The target was an amino acid-binding protein from the PVC group of bacteria.

Target sequence: MNNIRQLSVFLENRPGHLGQVCRALAGAGINIVTMTLADTTEFGIIRLIIREWREAKDILERAGFTVKATDVLAIEVADEPGGLEAVLRTAAGAGLSVEYMYAFARGTGNKAMIVICFDDPAAAAAALRTAGAGVISAEEFYSEKQK

Starting nanobody, numbered sequentially along the chain: QVQLQESGGGLVQAGGSLRLSCAASGSLRGVLLMGWYRQAPGKEREFVAGIAPGDILLYADSVKGRFTISRDNAKNTVYLQMNSLKPEDTAVYYCAVRKEEYTLGEGLTRTTKYYWGQGTQVTVSS

Computed backbone of the complex, before any changes:
């Protein structure tokens, strides 16, 4: 069972730091699958999903950024009312806690992809798969079909 | 809701040390930062130190090497050990929690909420 690895890049909020992250990765030919920002006026956290996350982490650390890798789950939900609520209800029933989540589209248009950080990613993956939720493996997440 | 209670402030001579504590109660899900800010008279509130997800420690440049932030998860308490204190460290120190909250309505909505303690005075004399 392969969970998705997310990188969390911590930025002091100074002009140009987000651009520096993007340029460092672009200079290495690394594609960002999704990016979200949890920002403040004092500092920011960029959450990145990247196939080459190990190389990306090394590059960003050498550029002076603080970077952490975290296991997250990618879950496909029907783009309809109640889809995400059902996933959250299943997780709550298994005693699992959501730390944060974010959505992105994969380009198909009829499904939503939700990335969720749980307190126990392995237990969450097991419980959600047993309940029939659409947990996506890292291999499937990065498949060439989305390109 | 999150409620924050600071303690440990006081008067200390330059070069001395103080340890601040902040006990948090309420929901601590989705925390982006738990840490400390300070506000000196006539100045704006500024970041001092914080703990981000993954136990990443963040420090303002002015306190690096002198202050250490730590957390006791069993007690939901954050500590700021302040060593080699200087008169310019004199301020009201505020515990802060910043967290994400998610609302399911017509779609997924993310908001960021900030919670502050009442503050504790730290005075460093020459």
């Amino acid at each position: 069972m392969n969970n998705i690895r997310q990188l969390s890049v911590f930025l002091e909020n100074r002009p140009g730091h987000l651009g520096q992250v993007c340029r460092a990765l672009a200079g290495a030919g690394i594609n960002i699958v999704t990016m979200t920002l949890a920002d403040t006026t004092e500092f920011g956290i960029i959450r990145l999903i990247i196939r080459e996350w190990r190389e990306a982490k090394d590059i960003l650390e050498r550029a002076g950024f603080t970077v952490k890798a975290t296991d997250v789950l990618a879950i496909e939900v029907a783009d309809e009312p109640g889809g995400l609520e059902a996933v959250l209800r299943t997780a709550a029933g298994a005693g699992l806690s959501v730390e944060y989540m974010y959505a992105f589209a994969r380009g198909t248009g009829n499904k939503a992809m939700i990335v969720i950080c749980f307190d126990d990613p392995a237990a969450a993956a097991a419980a959600l798969r047993t309940a029939g939720a659409g947990v996506i493996s890292a291999e499937e997440f990065y498949s060439e079909k989305q390109k | 809701q999150v409620q924050l209670q600071e303690s440990g402030g006081g008067l200390v001579q330059a070069g001395g040390s103080l340890r601040l504590s902040c006990a948090a109660s309420g929901s601590l899900r989705g925390v982006l930062l738990m840490g400390w800010y300070r506000q000196a008279p006539g100045k704006e509130r500024e970041f001092v130190a914080g703990i981000a997800p993954g136990d990443i420690l963040l420090y303002a440049d002015s306190v690096k090497g002198r202050f250490t932030i730590s957390r006791d998860n069993a007690k939901n308490t954050v500590y700021l050990q302040m060593n080699s204190l200087k008169p310019e460290d004199t301020a009201v120190y505020y515990c802060a929690v910043r967290k994400e909250e998610y609302t399911l309505g017509e779609g997924l909505t993310r908001t960021t909420k900030y919670y502050w303690g009442q503050g504790t005075q730290v005075t460093v004399s020459s």

All structures and binding outcomes here came from computation, not from experiment.

The first design carried I56R in the binder's CDR2. The starting nanobody had no reliably modelled position on the target, so the isoleucine had no known partner. With I56R, predicted association was disfavored relative to the parent sequence, the best design so far. The pose remained uncertain, leaving the loss unexplained, and the edit was dropped.

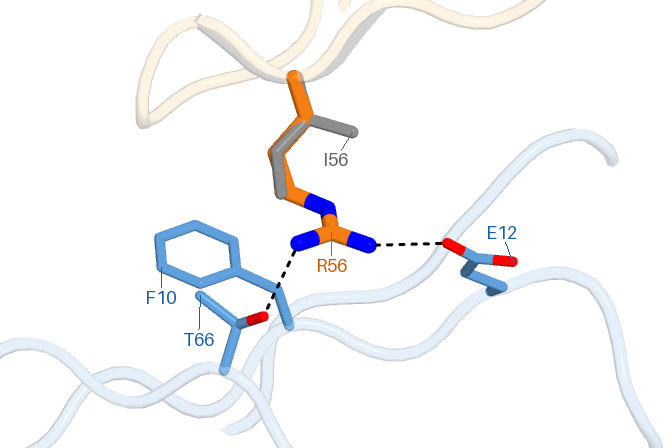
I56R near target F10, E12 and T66, with the old binder laid onto the new pose, the old side chain gray, the new one orange and target residues blue. Here and below, any dashes link polar atoms that lie close in one sampled model; a bond that most other predictions lack is treated as absent in the text.

R110F replaced a CDR3 arginine, also without established contacts, with an aromatic residue. The edit was expected to weaken the complex. No dependable pose emerged, and the arginine stayed.

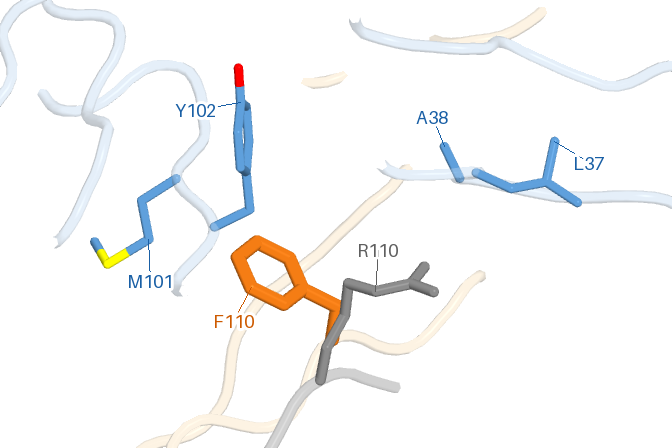
R110F with target L37, A38, M101 and Y102.

E100W put a large indole in place of a CDR3 glutamate whose partners were unknown. The predicted outcome was a loss of affinity. The model could not say whether charge or size was responsible, and the edit was discarded.

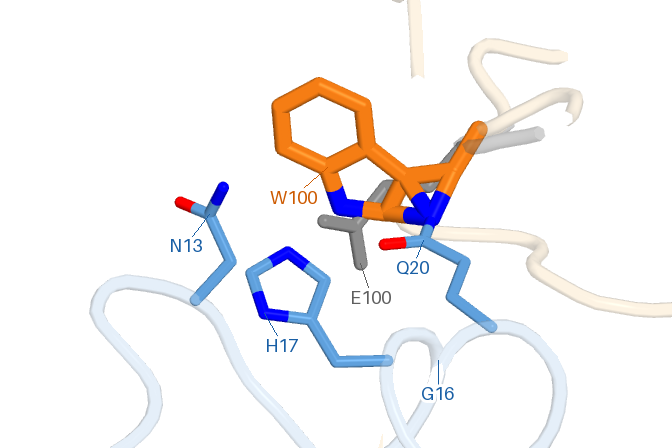
E100W near target N13, G16, H17 and Q20, with the old binder laid onto the new pose.

G30T added a side chain to a CDR1 glycine with no assignable contacts. Predicted binding showed essentially no change from the parent sequence. The threonine rested against target V98 and formed a backbone-to-backbone hydrogen bond with it, but these contacts brought no net advantage, and the glycine was retained.

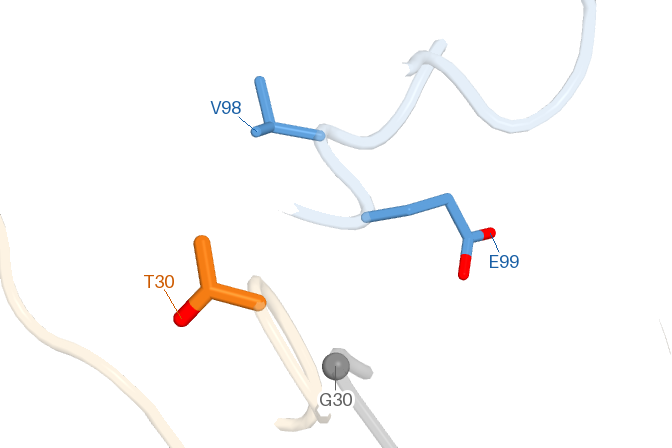
G30T with target V98 and E99.

Y102F removed the hydroxyl from a CDR3 tyrosine whose contacts were unresolved. Compared with the parent sequence, it produced looser predicted binding and was dropped. The hydroxyl may have mattered, although there was no trustworthy pose to show how.

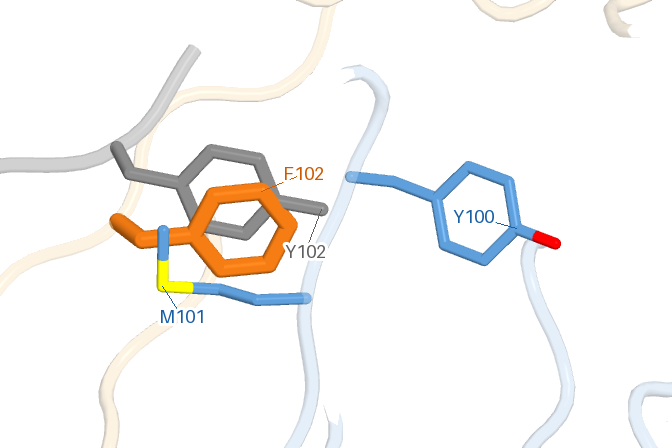
Y102F with target Y100 and M101.

E100Y returned to the binder's unplaced glutamate with a smaller aromatic residue than tryptophan. Introducing it decreased predicted affinity. The pose was still uncertain, but both substitutions were consistent with a preference for the acid, which was kept.

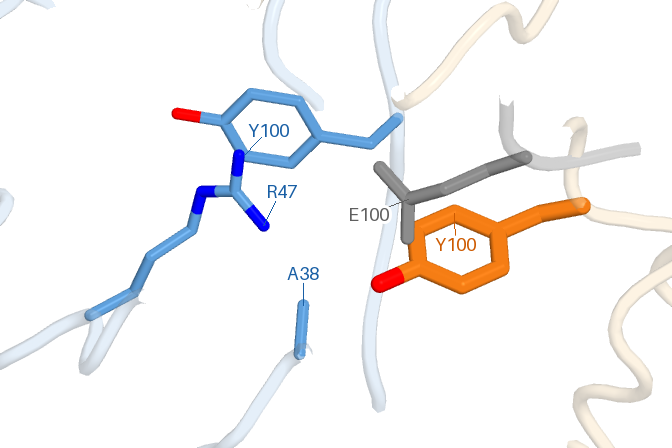
E100Y with target A38, R47 and Y100.

Y59T shortened a CDR2 tyrosine with no known target partner. Modelled association was about on par with the parent sequence. The threonine could not be placed against the target either, and the edit was not adopted.

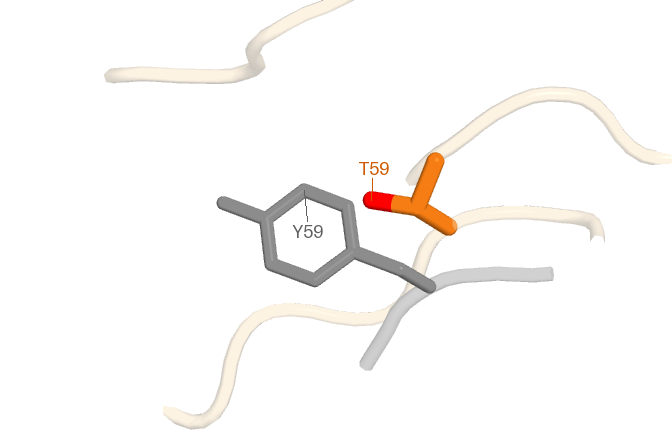
Y59T, with no target residue close enough to be drawn.

L32I moved the branch point of a CDR1 leucine whose contacts were likewise undefined. It was expected to weaken the complex. Without a settled pose the cause remained unclear, and the leucine stayed.

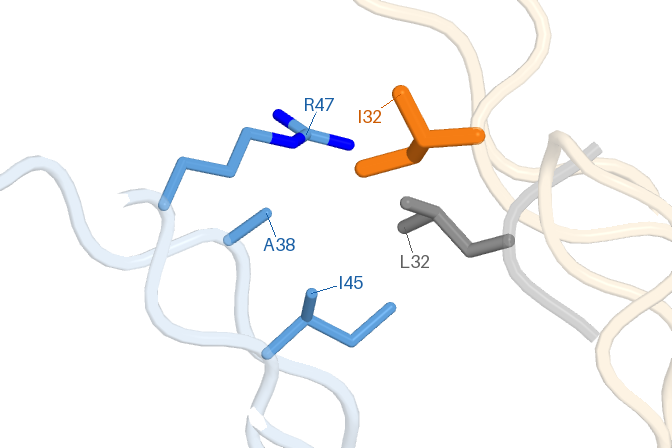
L32I with target A38, I45 and R47.

R29N exchanged a CDR1 arginine, as yet without identifiable partners, for a short, neutral amide. The predicted outcome was a gain of affinity, and this design became the parent sequence. The asparagine only grazed target V98, too little to explain the gain. Removing the arginine's bulk or charge may have helped the binder settle.

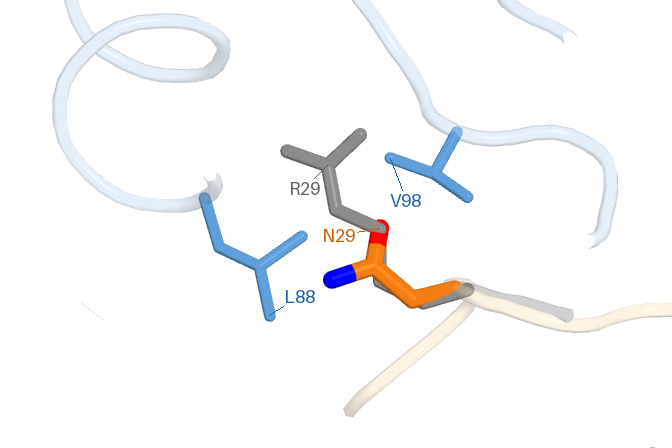
R29N near target L88 and V98, with the old binder laid onto the new pose.

P53L replaced a CDR2 proline that lay against target Y100. Predicted binding improved on the parent sequence, and the edit was carried forward. The leucine lay against target I45 instead, and the interface rearranged. Binder N29 hydrogen-bonded to the backbone of target V98, the backbone of binder G30 bonded to target E99, and binder D55 formed a salt bridge with target K68. Binder R98, G107 and L108 gave up contacts with target D39, D79 and I114, respectively. Pairing two aliphatic side chains, perhaps with a freer loop backbone, probably favored the new arrangement.

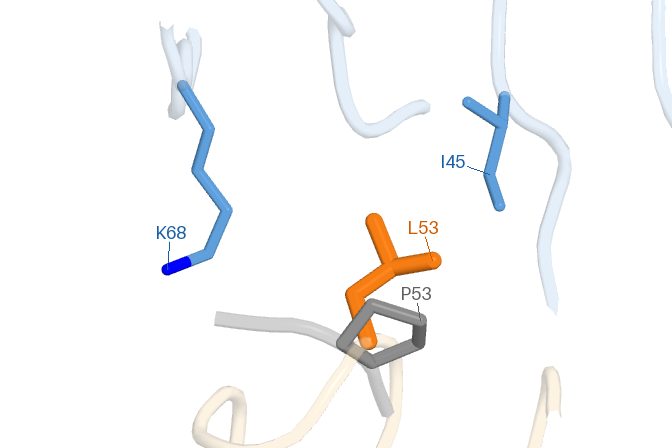
P53L near target I45 and K68, with the old binder laid onto the new pose.

L53S put a small, polar residue where the leucine had met target I45. It produced looser predicted binding than the parent sequence and was discarded. The serine hydrogen-bonded to target R47 and CDR3 found new contacts, but binder G30, D55 and L104 lost their links to target E99, K68 and E85. The new hydrogen bonds apparently could not make up for the hydrophobic packing and the contacts it had supported.

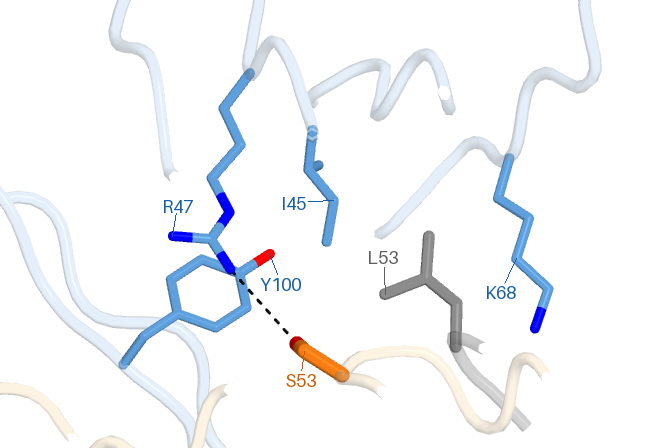
L53S with target I45, R47, K68 and Y100.

Y102V altered the binder's CDR3 tyrosine, which now rested on target Y100 and M101 and hydrogen-bonded to the M101 backbone. Introducing the valine decreased predicted affinity, so the tyrosine stayed. Valine kept only the packing against M101. Together with the phenylalanine result, this suggested that the position needed a hydroxyl as well as the ring's reach.

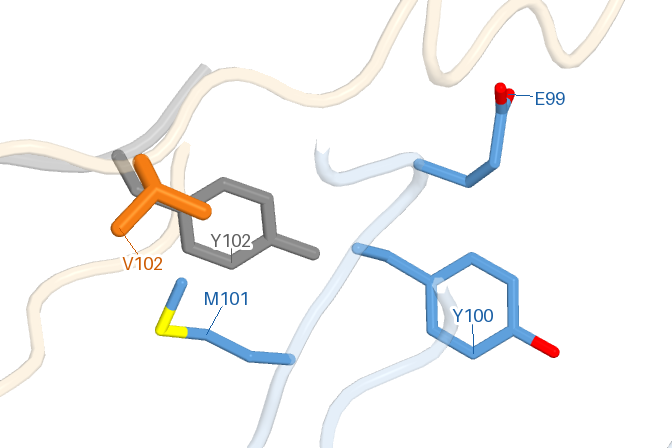
Y102V with target E99, Y100 and M101.

R98H changed a CDR3 arginine that lay against target T40 and formed a salt bridge with target E42. Predicted association was strongly favored over the parent sequence, and the edit was adopted. The histidine gave up the salt bridge but hydrogen-bonded to T40 while still packing against it. Binder R110 gained contact with target A38, binder T112 bonded to the backbone of target D39, and binder Y114 met target T41. The more compact side chain probably let CDR3 sit closer along this strand and the adjoining loop, a fit that outweighed the charge pair.

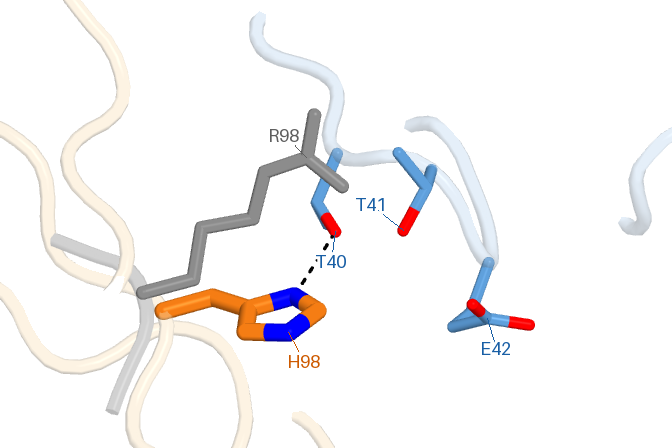
R98H with target T40, T41 and E42.

L53W enlarged the binder leucine, which by now touched target I45 and K68. The edit was expected to weaken the complex greatly and was not kept. Tryptophan retained those partners and also reached target S8, V9, F10 and F43. However, binder D55 and I56 lost their contacts with target K68, and binder T112 lost its bond to target D39. The indole probably displaced its neighbors, so more contact at one residue came with a poorer fit overall.

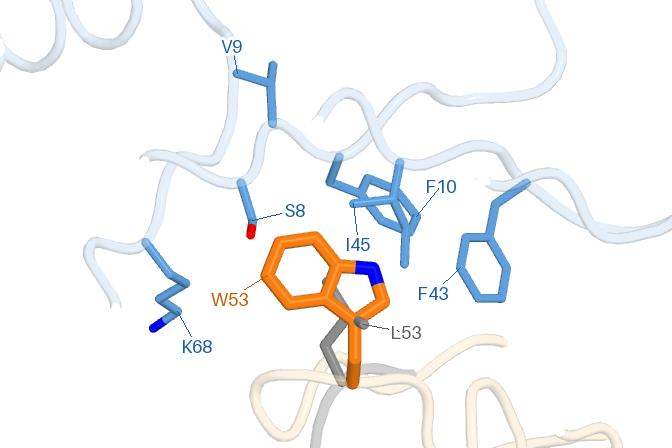
L53W with target S8, V9, F10, F43, I45 and K68.

G54F added a ring to a CDR2 glycine that made no consistent target contact. The predicted outcome was essentially no change in affinity, and the glycine remained. Phenylalanine lay against target S8 and K68, and binder framework residue Y37 bonded to target T41. Meanwhile, binder D55 and I56 lost their interactions with K68, and binder L104 left target L88. The gains and losses appeared to cancel.

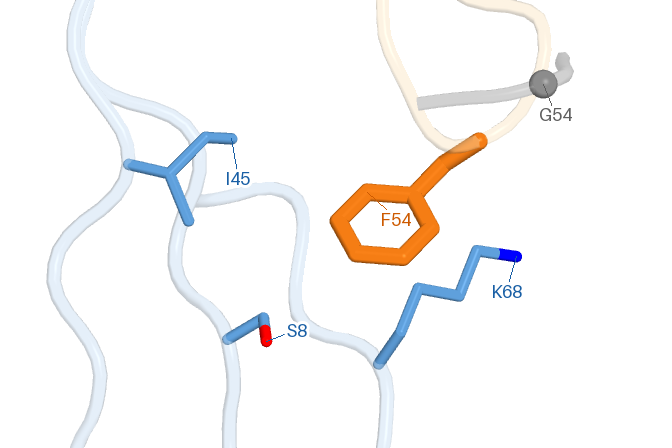
G54F with target S8, I45 and K68.

D55R reversed the charge of the CDR2 aspartate that paired with target K68. Predicted binding regressed sharply from the parent sequence, and the edit was dropped. Arginine still touched K68, but an attractive pair had become two positive charges, the likely source of the loss. Binder I56, T112 and Y114 also lost their contacts with target K68, D39 and T41, although Y114 gained a hydrogen bond to target E42.

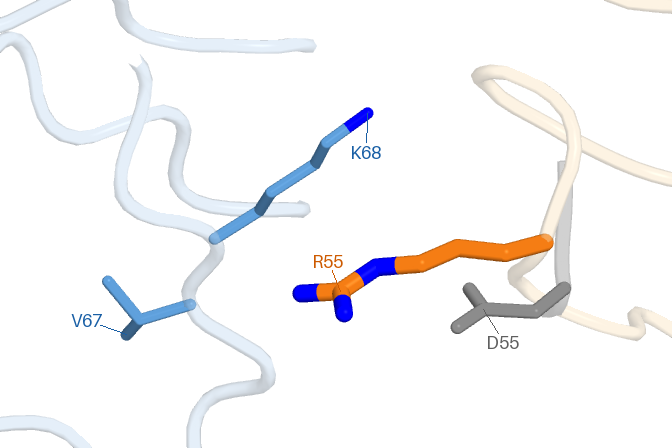
D55R with target V67 and K68.

E100D shortened the binder glutamate, now in a salt bridge with target R47, by a single methylene. It produced far looser predicted binding than the parent sequence and was discarded. Aspartate only brushed target A38 and R47, and binder T112 and Y114 lost their contacts with target D39 and T41. The charge evidently needed glutamate's length to reach its partner.

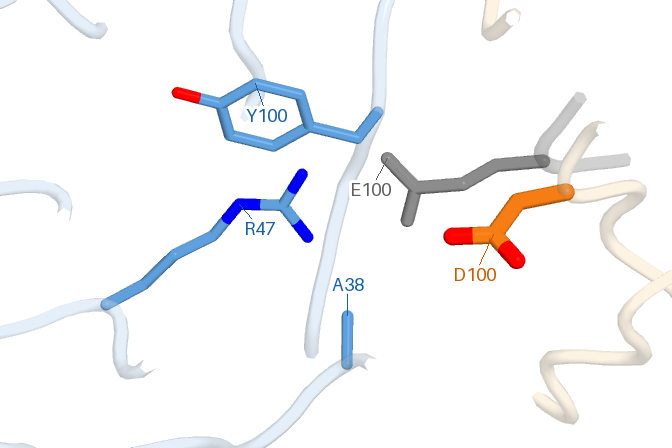
E100D with target A38, R47 and Y100.

Y102V was then applied to the parent sequence containing H98, where the binder tyrosine still lay against target Y100 and M101 and bonded to the M101 backbone. Introducing it greatly decreased predicted affinity, and it was again dropped. Valine touched only M101. Binder N29 and L108 gained packing against target E99 and A103, but binder R110, T112 and Y114 lost the contacts that had arrived with R98H. The tyrosine probably helped hold that whole stretch of CDR3 in place.

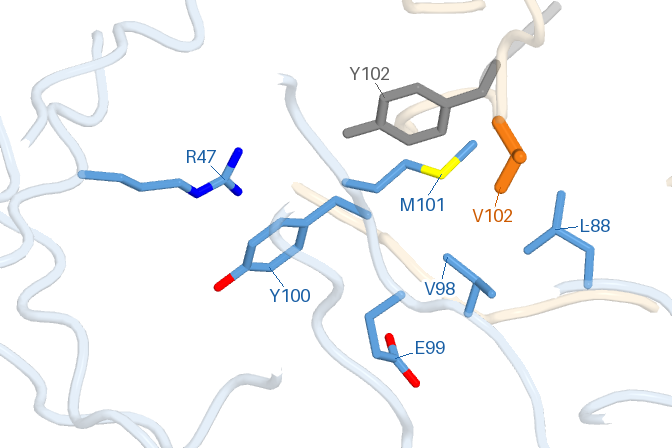
Y102V with target R47, L88, V98, E99, Y100 and M101.

The best design overall combined R29N, P53L and R98H. It had a confidently modelled interface and was predicted to bind far better than the starting nanobody.

Final sequence: QVQLQESGGGLVQAGGSLRLSCAASGSLNGVLLMGWYRQAPGKEREFVAGIALGDILLYADSVKGRFTISRDNAKNTVYLQMNSLKPEDTAVYYCAVHKEEYTLGEGLTRTTKYYWGQGTQVTVSS

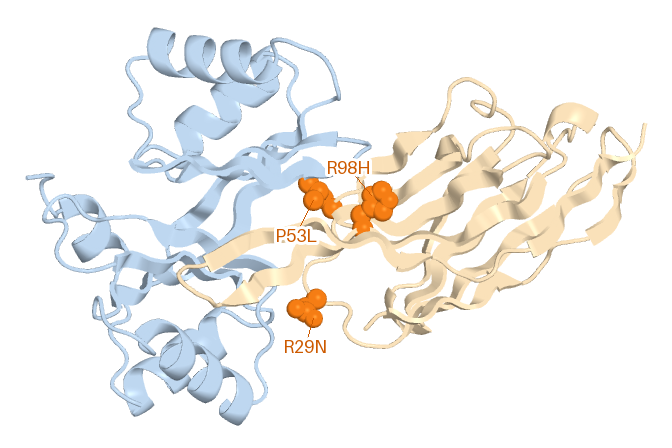
The final complex, with the target pale blue, the binder pale orange and side chains that differ from the start shown as orange spheres.

For this target, the predictions favored a close fit along its strands, supported by well-placed charges. In CDR2, they favored a medium-sized aliphatic residue at binder position 53 against target I45, and an acid at position 55 facing target K68. In CDR3, they favored histidine at position 98 against target T40, glutamate at 100 reaching target R47, and tyrosine at 102 lying against target Y100 and bonding to the M101 backbone. In CDR1, asparagine was preferred to arginine at position 29, beside the backbone of target V98. Binder L33 and L58 against target F43, and binder L104 against target L84, E85 and L88, added packing, though these positions were never varied.

The predictions disfavored a small polar or very bulky residue at binder position 53, a positive charge at 55, a shorter acid or an aromatic residue at 100, and loss of the tyrosine's ring or hydroxyl at 102. The largest predicted losses all included the contacts of binder T112 with target D39, and new local contacts did not compensate when the surrounding fit was disturbed.